The starting design is a nanobody (VHH) modelled against Pcc1, a rosid protein annotated as a transcription factor. Every structure and binding outcome described here is a computer prediction, not a measurement.

Target sequence: MATPPQWEFSCDMEMYFGSEENASIVYAALAVDKELQPDKVKRLMTVSDGKLSVHFEATEARFLRASFSAFVDVLTLATKTIEEFGQVMKL

Starting nanobody: DVQLVESGGGLVQPGGSLRLSCAASGFTISDYNVGWFRQAPGKEREFIGAIAPIFGATFYAVSEKGRFTISRDNSKNTLYLQMNSLRPEDTAVYYCAAGKRDSMDPSGADYWGQGTLVTVSS

Here is the predicted structure of the unmutated complex.
């Protein structure tokens, strides 16, 4: 807080999962990750009507790029896990 | 034979609006990171914003957020930049760019348009 961060970069996206239940499962999987550098990146996620909305802000492009890439990686894994476990373990 | 062709630049008074277009040929814009940069005289090219193929995520330099809006029309293979509340500081050549890598850095772009001049002056 000594020098206020300048949130110079942002990213917005929306993703549709076909049902509120599926969107909430994906939301919960993504929500497990804490923001490790909250003075450099912040993330806001909301779920409504089967849609996941995500907003990022970052002080530098490199932090935004890293957070977006990590988000996509976790999302991809969560989607694959739900598909595989849905046949065996019912998620 | 990839091309990006910008249009819509010109002279505008402070507080005015312009919409820039970037018509793409030789590739499908929804498969690329596509975005806008600008270069004022004597300055480096600076990032304005981009749209990624993954989820259509939109990226902005926040200093321009709220005044500038990036969009694309996949049926026309065209990228747009809507600029509102223009200031003299927005005077620059505006470039459309496309690349497979994240394009917030000019070095990440594989293709560039010729540029369109925007002059904001009273």
């Amino acid at each position: 807080m000594a020098t206020p961060p300048q949130w110079e970069f942002s990213c917005d996206m929306e993703m549709y999962f076909g049902s509120e239940e599926n969107a909430s499962i994906v939301y919960a999987a993504l929500a497990v990750d804490k923001e490790l550098q909250p003075d450099k990146v912040k993330r806001l996620m909301t779920v409504s009507d089967g849609k996941l909305s995500v907003h990022f802000e970052a002080t530098e492009a490199r932090f935004l790029r890293a957070s977006f890439s990590a988000f996509v990686d976790v999302l991809t894994l969560a989607t694959k896990t739900i598909e595989e476990f849905g046949q065996v373990m019912k998620l | 034979d990839v091309q990006l062709v910008e249009s819509g630049g010109g002279l505008v008074q402070p507080g005015g609006s312009l919409r820039l277009s970037c018509a793409a040929s030789g590739f499908t814009i929804s498969d690329y990171n596509v975005g806008w940069f600008r270069q004022a005289p004597g300055k480096e090219r600076e990032f304005i914003g981009a749209i990624a193929p993954i989820f259509g995520a939109t990226f902005y330099a926040v200093s321009e957020k709220g005044r500038f809006t990036i969009s694309r029309d996949n049926s026309k293979n065209t990228l747009y930049l809507q600029m509102n509340s223009l200031r003299p500081e927005d005077t620059a050549v505006y470039y459309c760019a496309a690349g497979k890598r994240d394009s917030m850095d000019p070095s990440g772009a594989d293709y560039w348009g010729q540029g369109t001049l925007v002059t904001v002056s009273s």

Residues are numbered sequentially along each chain, without an antibody numbering scheme. The nanobody lies along a target strand, where its T58, Y60 and V62 form backbone hydrogen bonds with the backbone of target D12, S10 and E8, respectively. In the framework, V62 also rests against the target from W7 to S10, and F47 meets target F9.

CDR2 covers a hydrophobic surface shared between strand and helix. Binder I54 touches target F68 and V72, F55 touches M15 and L75, A57 touches M13 and F68, and F59 touches C11, L64 and F68. From CDR3, D102 forms a salt bridge with target R65, and M104 sits on the helix beside it. Each variant is compared with the parent sequence, meaning the best design up to that point.

The first variant is M104→L, in CDR3, where the methionine lies against target A61, L64 and R65. Relative to the parent sequence, predicted binding is worse. No reliable pose emerges, so the leucine's contacts are unknown, but a shorter, branched side chain may follow the helix surface less well than flexible methionine. M104 stays.

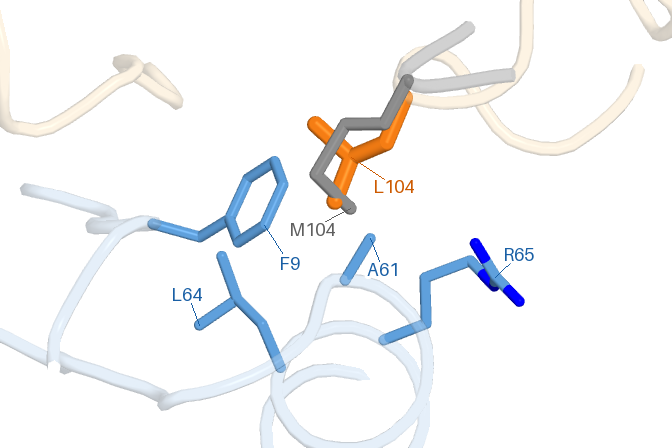
M104→L is shown with target F9, A61, L64 and R65, with the old side chain in gray, the new one in orange and target residues in blue. The close-ups each come from a single predicted structure, whose polar contacts are dashed; some don't hold up in repeat predictions, and the text doesn't count them.

F55→L changes the CDR2 ring that spans target M15 on the strand and L75 on the helix. Adding this substitution to the binder is expected to make binding weaker. The variant cannot be placed with confidence, though the result suggests that being hydrophobic is not enough here. The parent sequence is unchanged.

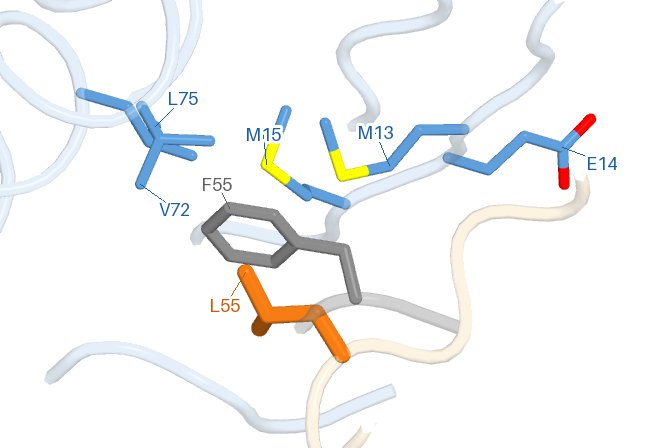
F55→L is shown with target M13, E14, M15, V72 and L75.

G108→D puts an acid at a CDR3 position that has no consistent contact with the target. In essence, it moves predicted binding neither up nor down. The aspartate does form a salt bridge with target R65, but binder D102 already pairs with that arginine in the parent sequence, so another partner may add little. The substitution is not kept.

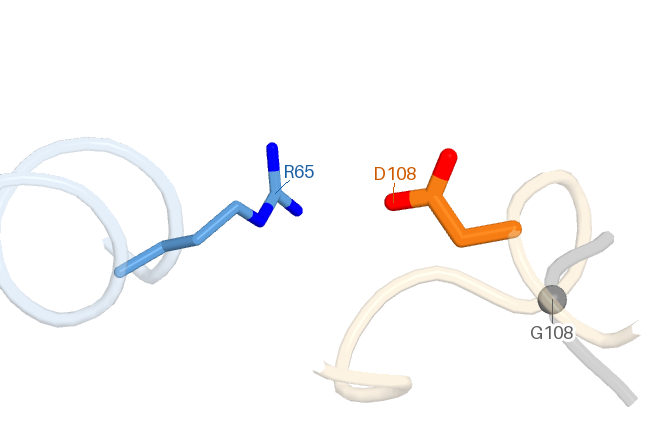
G108→D is shown with target R65.

T58→K alters a CDR2 residue whose backbone bonds to that of target D12. Going by the calculations, it appears to boost binding. The lysine keeps the same hydrogen bond, while binder M104 loses its contact with target R65. A positive charge near the acidic D12 could help, but no salt bridge appears and the contacts do not explain the gain. K58 joins the parent sequence.

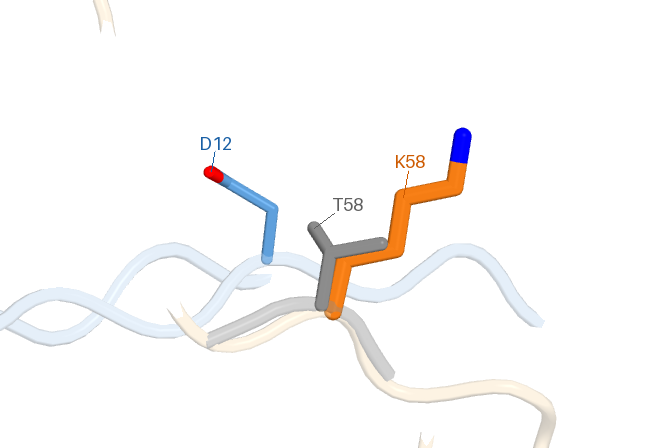
T58→K is shown with target D12.

F55→L is now made alongside K58, with the phenylalanine still touching target M15 and L75. When introduced into this binder, it is predicted to impair binding to the target. Again there is no dependable pose. The same result in both backgrounds suggests that leucine itself fits poorly, and F55 remains.

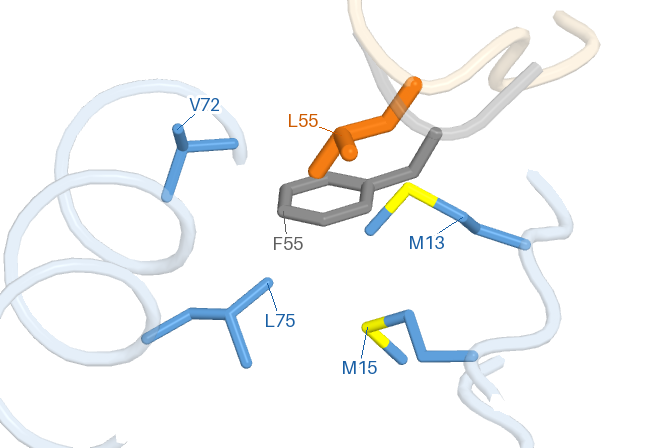
F55→L is shown with target M13, M15, V72 and L75.

S103→L replaces a small polar CDR3 residue that makes no lasting contact with the target. With it applied, modelled binding is greatly enhanced. The leucine makes no lasting contact either, so the contacts offer no explanation. Because it lies between binder D102 and M104, it might favor a loop shape that presents those neighbors to the helix. The parent sequence now carries T58→K + S103→L.

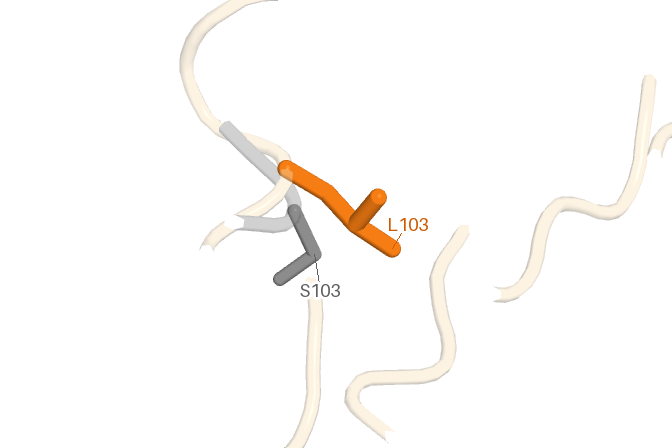
S103→L is shown, with no target residue near enough to be drawn.

D102→T removes the CDR3 acid that lies against target R65 and forms a salt bridge with it. Set against the parent sequence, computed binding is far worse. Threonine still touches the arginine, but the salt bridge is gone, which suggests that the charge pairing matters more than the contact alone. D102 is retained.

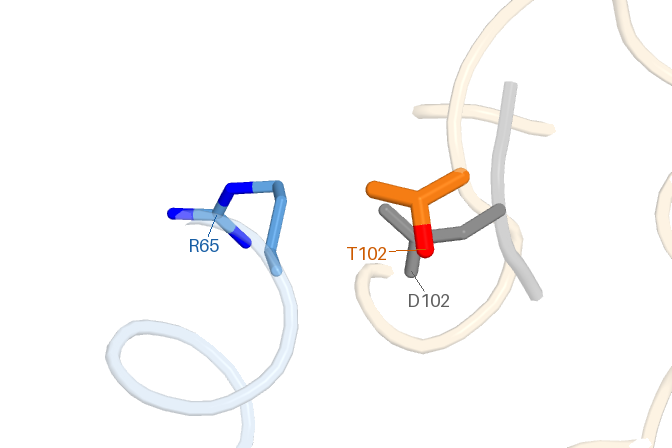
D102→T is shown with target R65.

F59→V shrinks the CDR2 side chain that reaches target C11 on the strand and L64 and F68 on the helix. This substitution is expected to make binding much weaker. Valine holds on to C11 only. It is probably too short to bridge strand and helix as the ring does, and F59 stays.

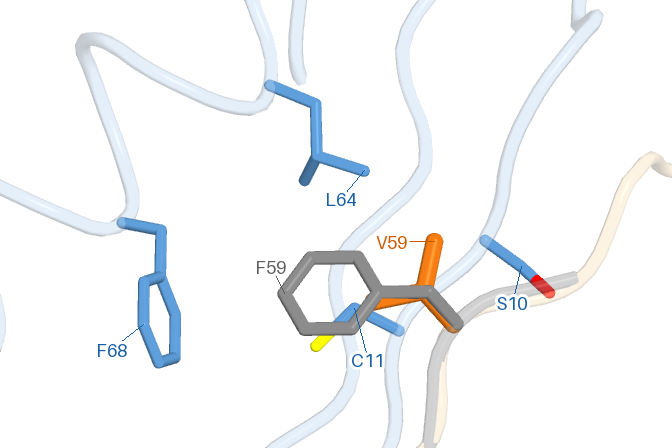
F59→V is shown with target S10, C11, L64 and F68.

F55→V shrinks a ring that, in the current parent sequence, touches target M15, V72 and L75. Basically, predicted binding stays where it was. Valine gives up the helix and settles against M13 and M15 on the strand, which may offset the loss. An aromatic ring therefore seems dispensable, and leucine's poorer showing may reflect its shape or the earlier backgrounds in which it was tried. With no clear gain, F55 is kept.

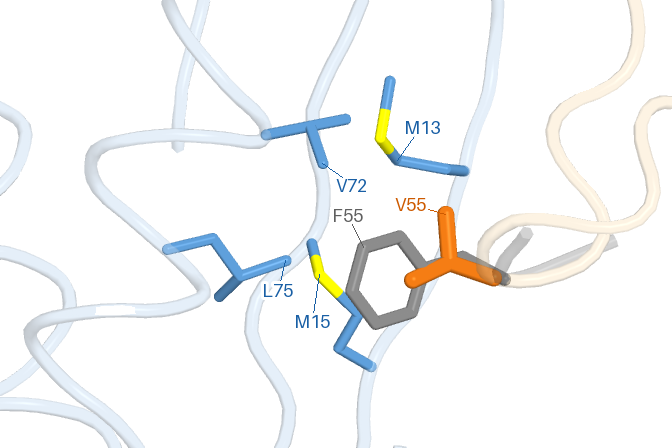
F55→V is shown with target M13, M15, V72 and L75.

K58→R exchanges one positive side chain for another at the backbone link to target D12. By the calculations, it appears to be neutral. Arginine preserves both the hydrogen bond and the charge, so the target probably sees little difference. The parent sequence keeps K58.

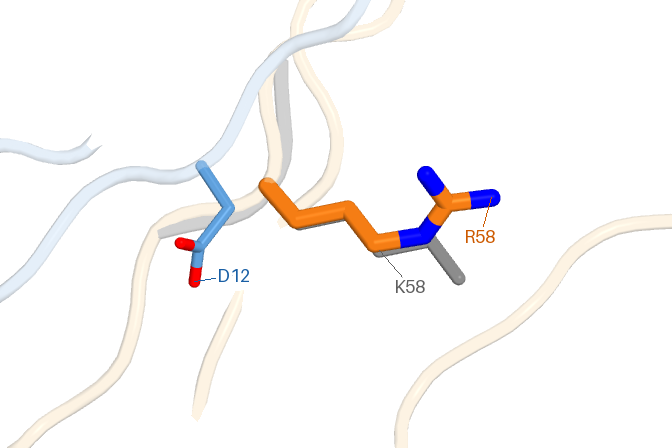
K58→R is shown with target D12.

K58→V puts a short, uncharged side chain at the same link to target D12. Introduced into this binder, it has no appreciable effect on predicted binding. The backbone hydrogen bond persists, and a positive charge is apparently not required. Valine's preference for extended strand conformations may make up for whatever lysine offers. K58 is again retained.

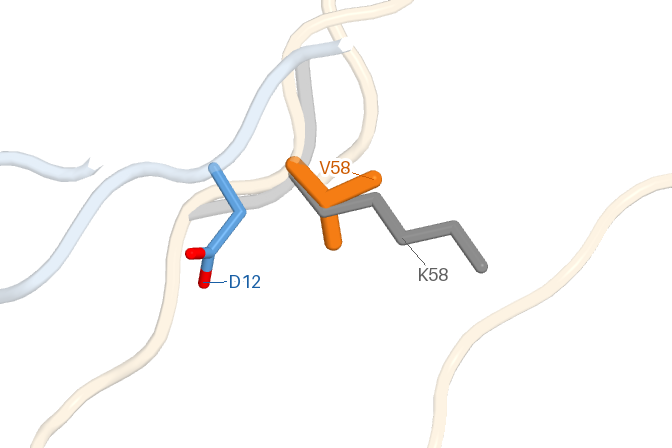
K58→V is shown with target D12.

F59→S swaps the ring lying against target C11, L64 and F68 for a small polar group. With this applied, binding is predicted to be sharply reduced. No trustworthy pose results, but serine would presumably leave this hydrophobic patch largely uncovered. The variant is set aside.

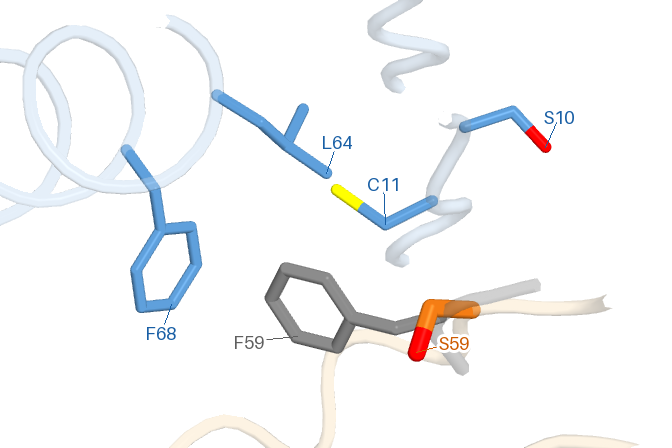
F59→S is shown with target S10, C11, L64 and F68.

F59→Y adds a hydroxyl to the same ring, which contacts target C11, L64 and F68. Compared with the parent sequence, modelled binding is far worse. Tyrosine touches only C11, and the disturbance spreads: binder I54 loses target F68, F55 loses M15, and D102 no longer lies snugly against R65. The site probably lacks room or a polar partner for the hydroxyl, forcing the binder to shift. Phenylalanine stays.

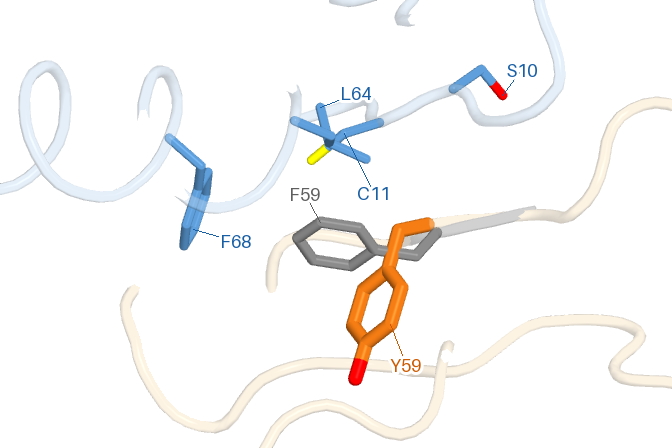
F59→Y is shown with target S10, C11, L64 and F68.

D102→H places an imidazole ring where the CDR3 aspartate pairs with target R65. Adding it should, by prediction, make binding much weaker. Like threonine, histidine touches the arginine without forming a salt bridge, which strengthens the inference that negative charge is what counts here. D102 remains.

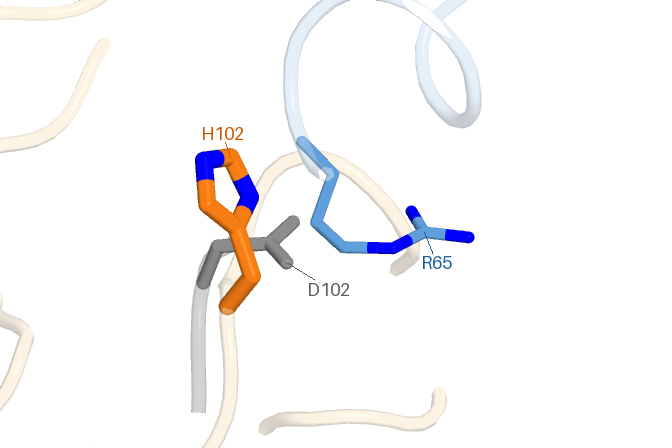
D102→H is shown with target R65.

A57→Y enlarges a CDR2 residue whose methyl group meets target M13 and F68. Put simply, it pushes computed binding steeply downward. The variant has no reliable pose to inspect, but a likely cause is that tyrosine cannot fit where alanine sits, right beside the paired backbones. A57 is kept.

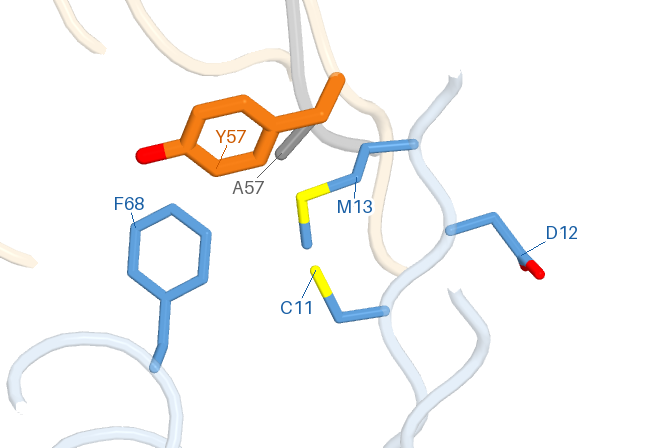
A57→Y is laid onto the parent sequence's pose, with target C11, D12, M13 and F68.

K58→D reverses the charge of the residue whose backbone bonds to target D12. According to the modelling, it appears to compromise binding severely. Its contacts are uncertain because it cannot be confidently placed. Aspartate may repel D12, and it is also a poor strand former. Either effect would fit the tolerance for lysine, arginine and valine. The substitution is dropped.

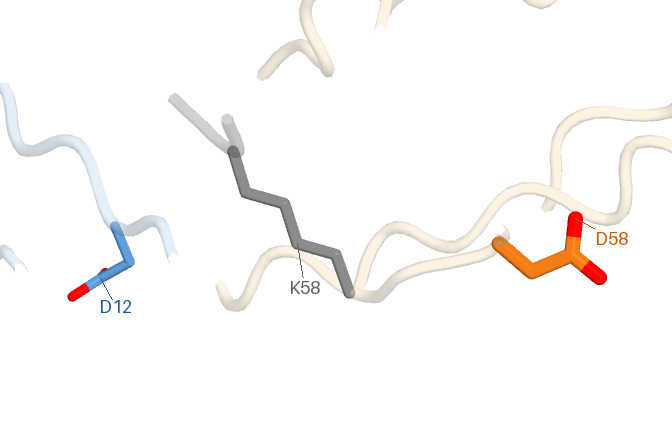
K58→D is laid onto the parent sequence's pose, with target D12.

The best design overall carries T58→K + S103→L. It is predicted to bind far better than the starting nanobody, with moderate confidence in the modelled interface.

Final sequence: DVQLVESGGGLVQPGGSLRLSCAASGFTISDYNVGWFRQAPGKEREFIGAIAPIFGAKFYAVSEKGRFTISRDNSKNTLYLQMNSLRPEDTAVYYCAAGKRDLMDPSGADYWGQGTLVTVSS

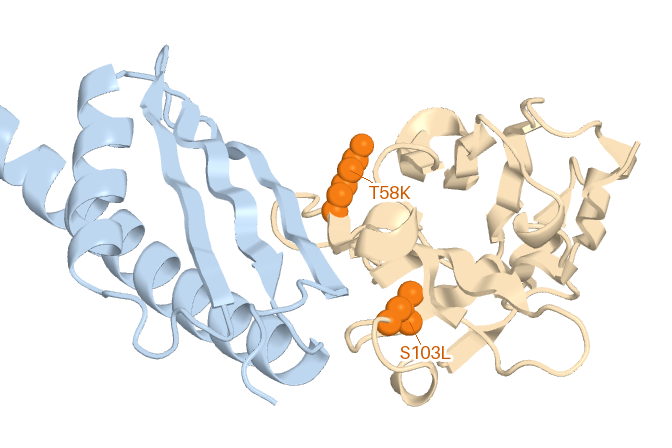
The whole final complex is shown with the target in pale blue, the binder in pale orange, and the binder's K58 and L103 side chains as orange spheres.

Against this target, the predictions favor a binder that pairs its backbone with the strand at E8, S10 and D12 while covering the adjoining hydrophobic surface. Binder position 59 does best with phenylalanine, reaching target C11, L64 and F68, and position 102 with an acid facing target R65. Position 57 favors small alanine over tyrosine, and position 104 favors methionine over leucine, lying finally against target F9, A61 and L64. Leucine at 103 is strongly preferred to serine despite making no steady contact. Binder F47, I54, Y60 and V62 also form part of the interface, but their preferences are untested.

There is more freedom at binder position 58, which accepts lysine, arginine or valine, and at 55, which accepts phenylalanine or valine. The predictions argue against aspartate at 58, leucine at 55, a bulky ring at 57, loss of the negative charge at 102, and a smaller or hydroxyl-bearing side chain at 59.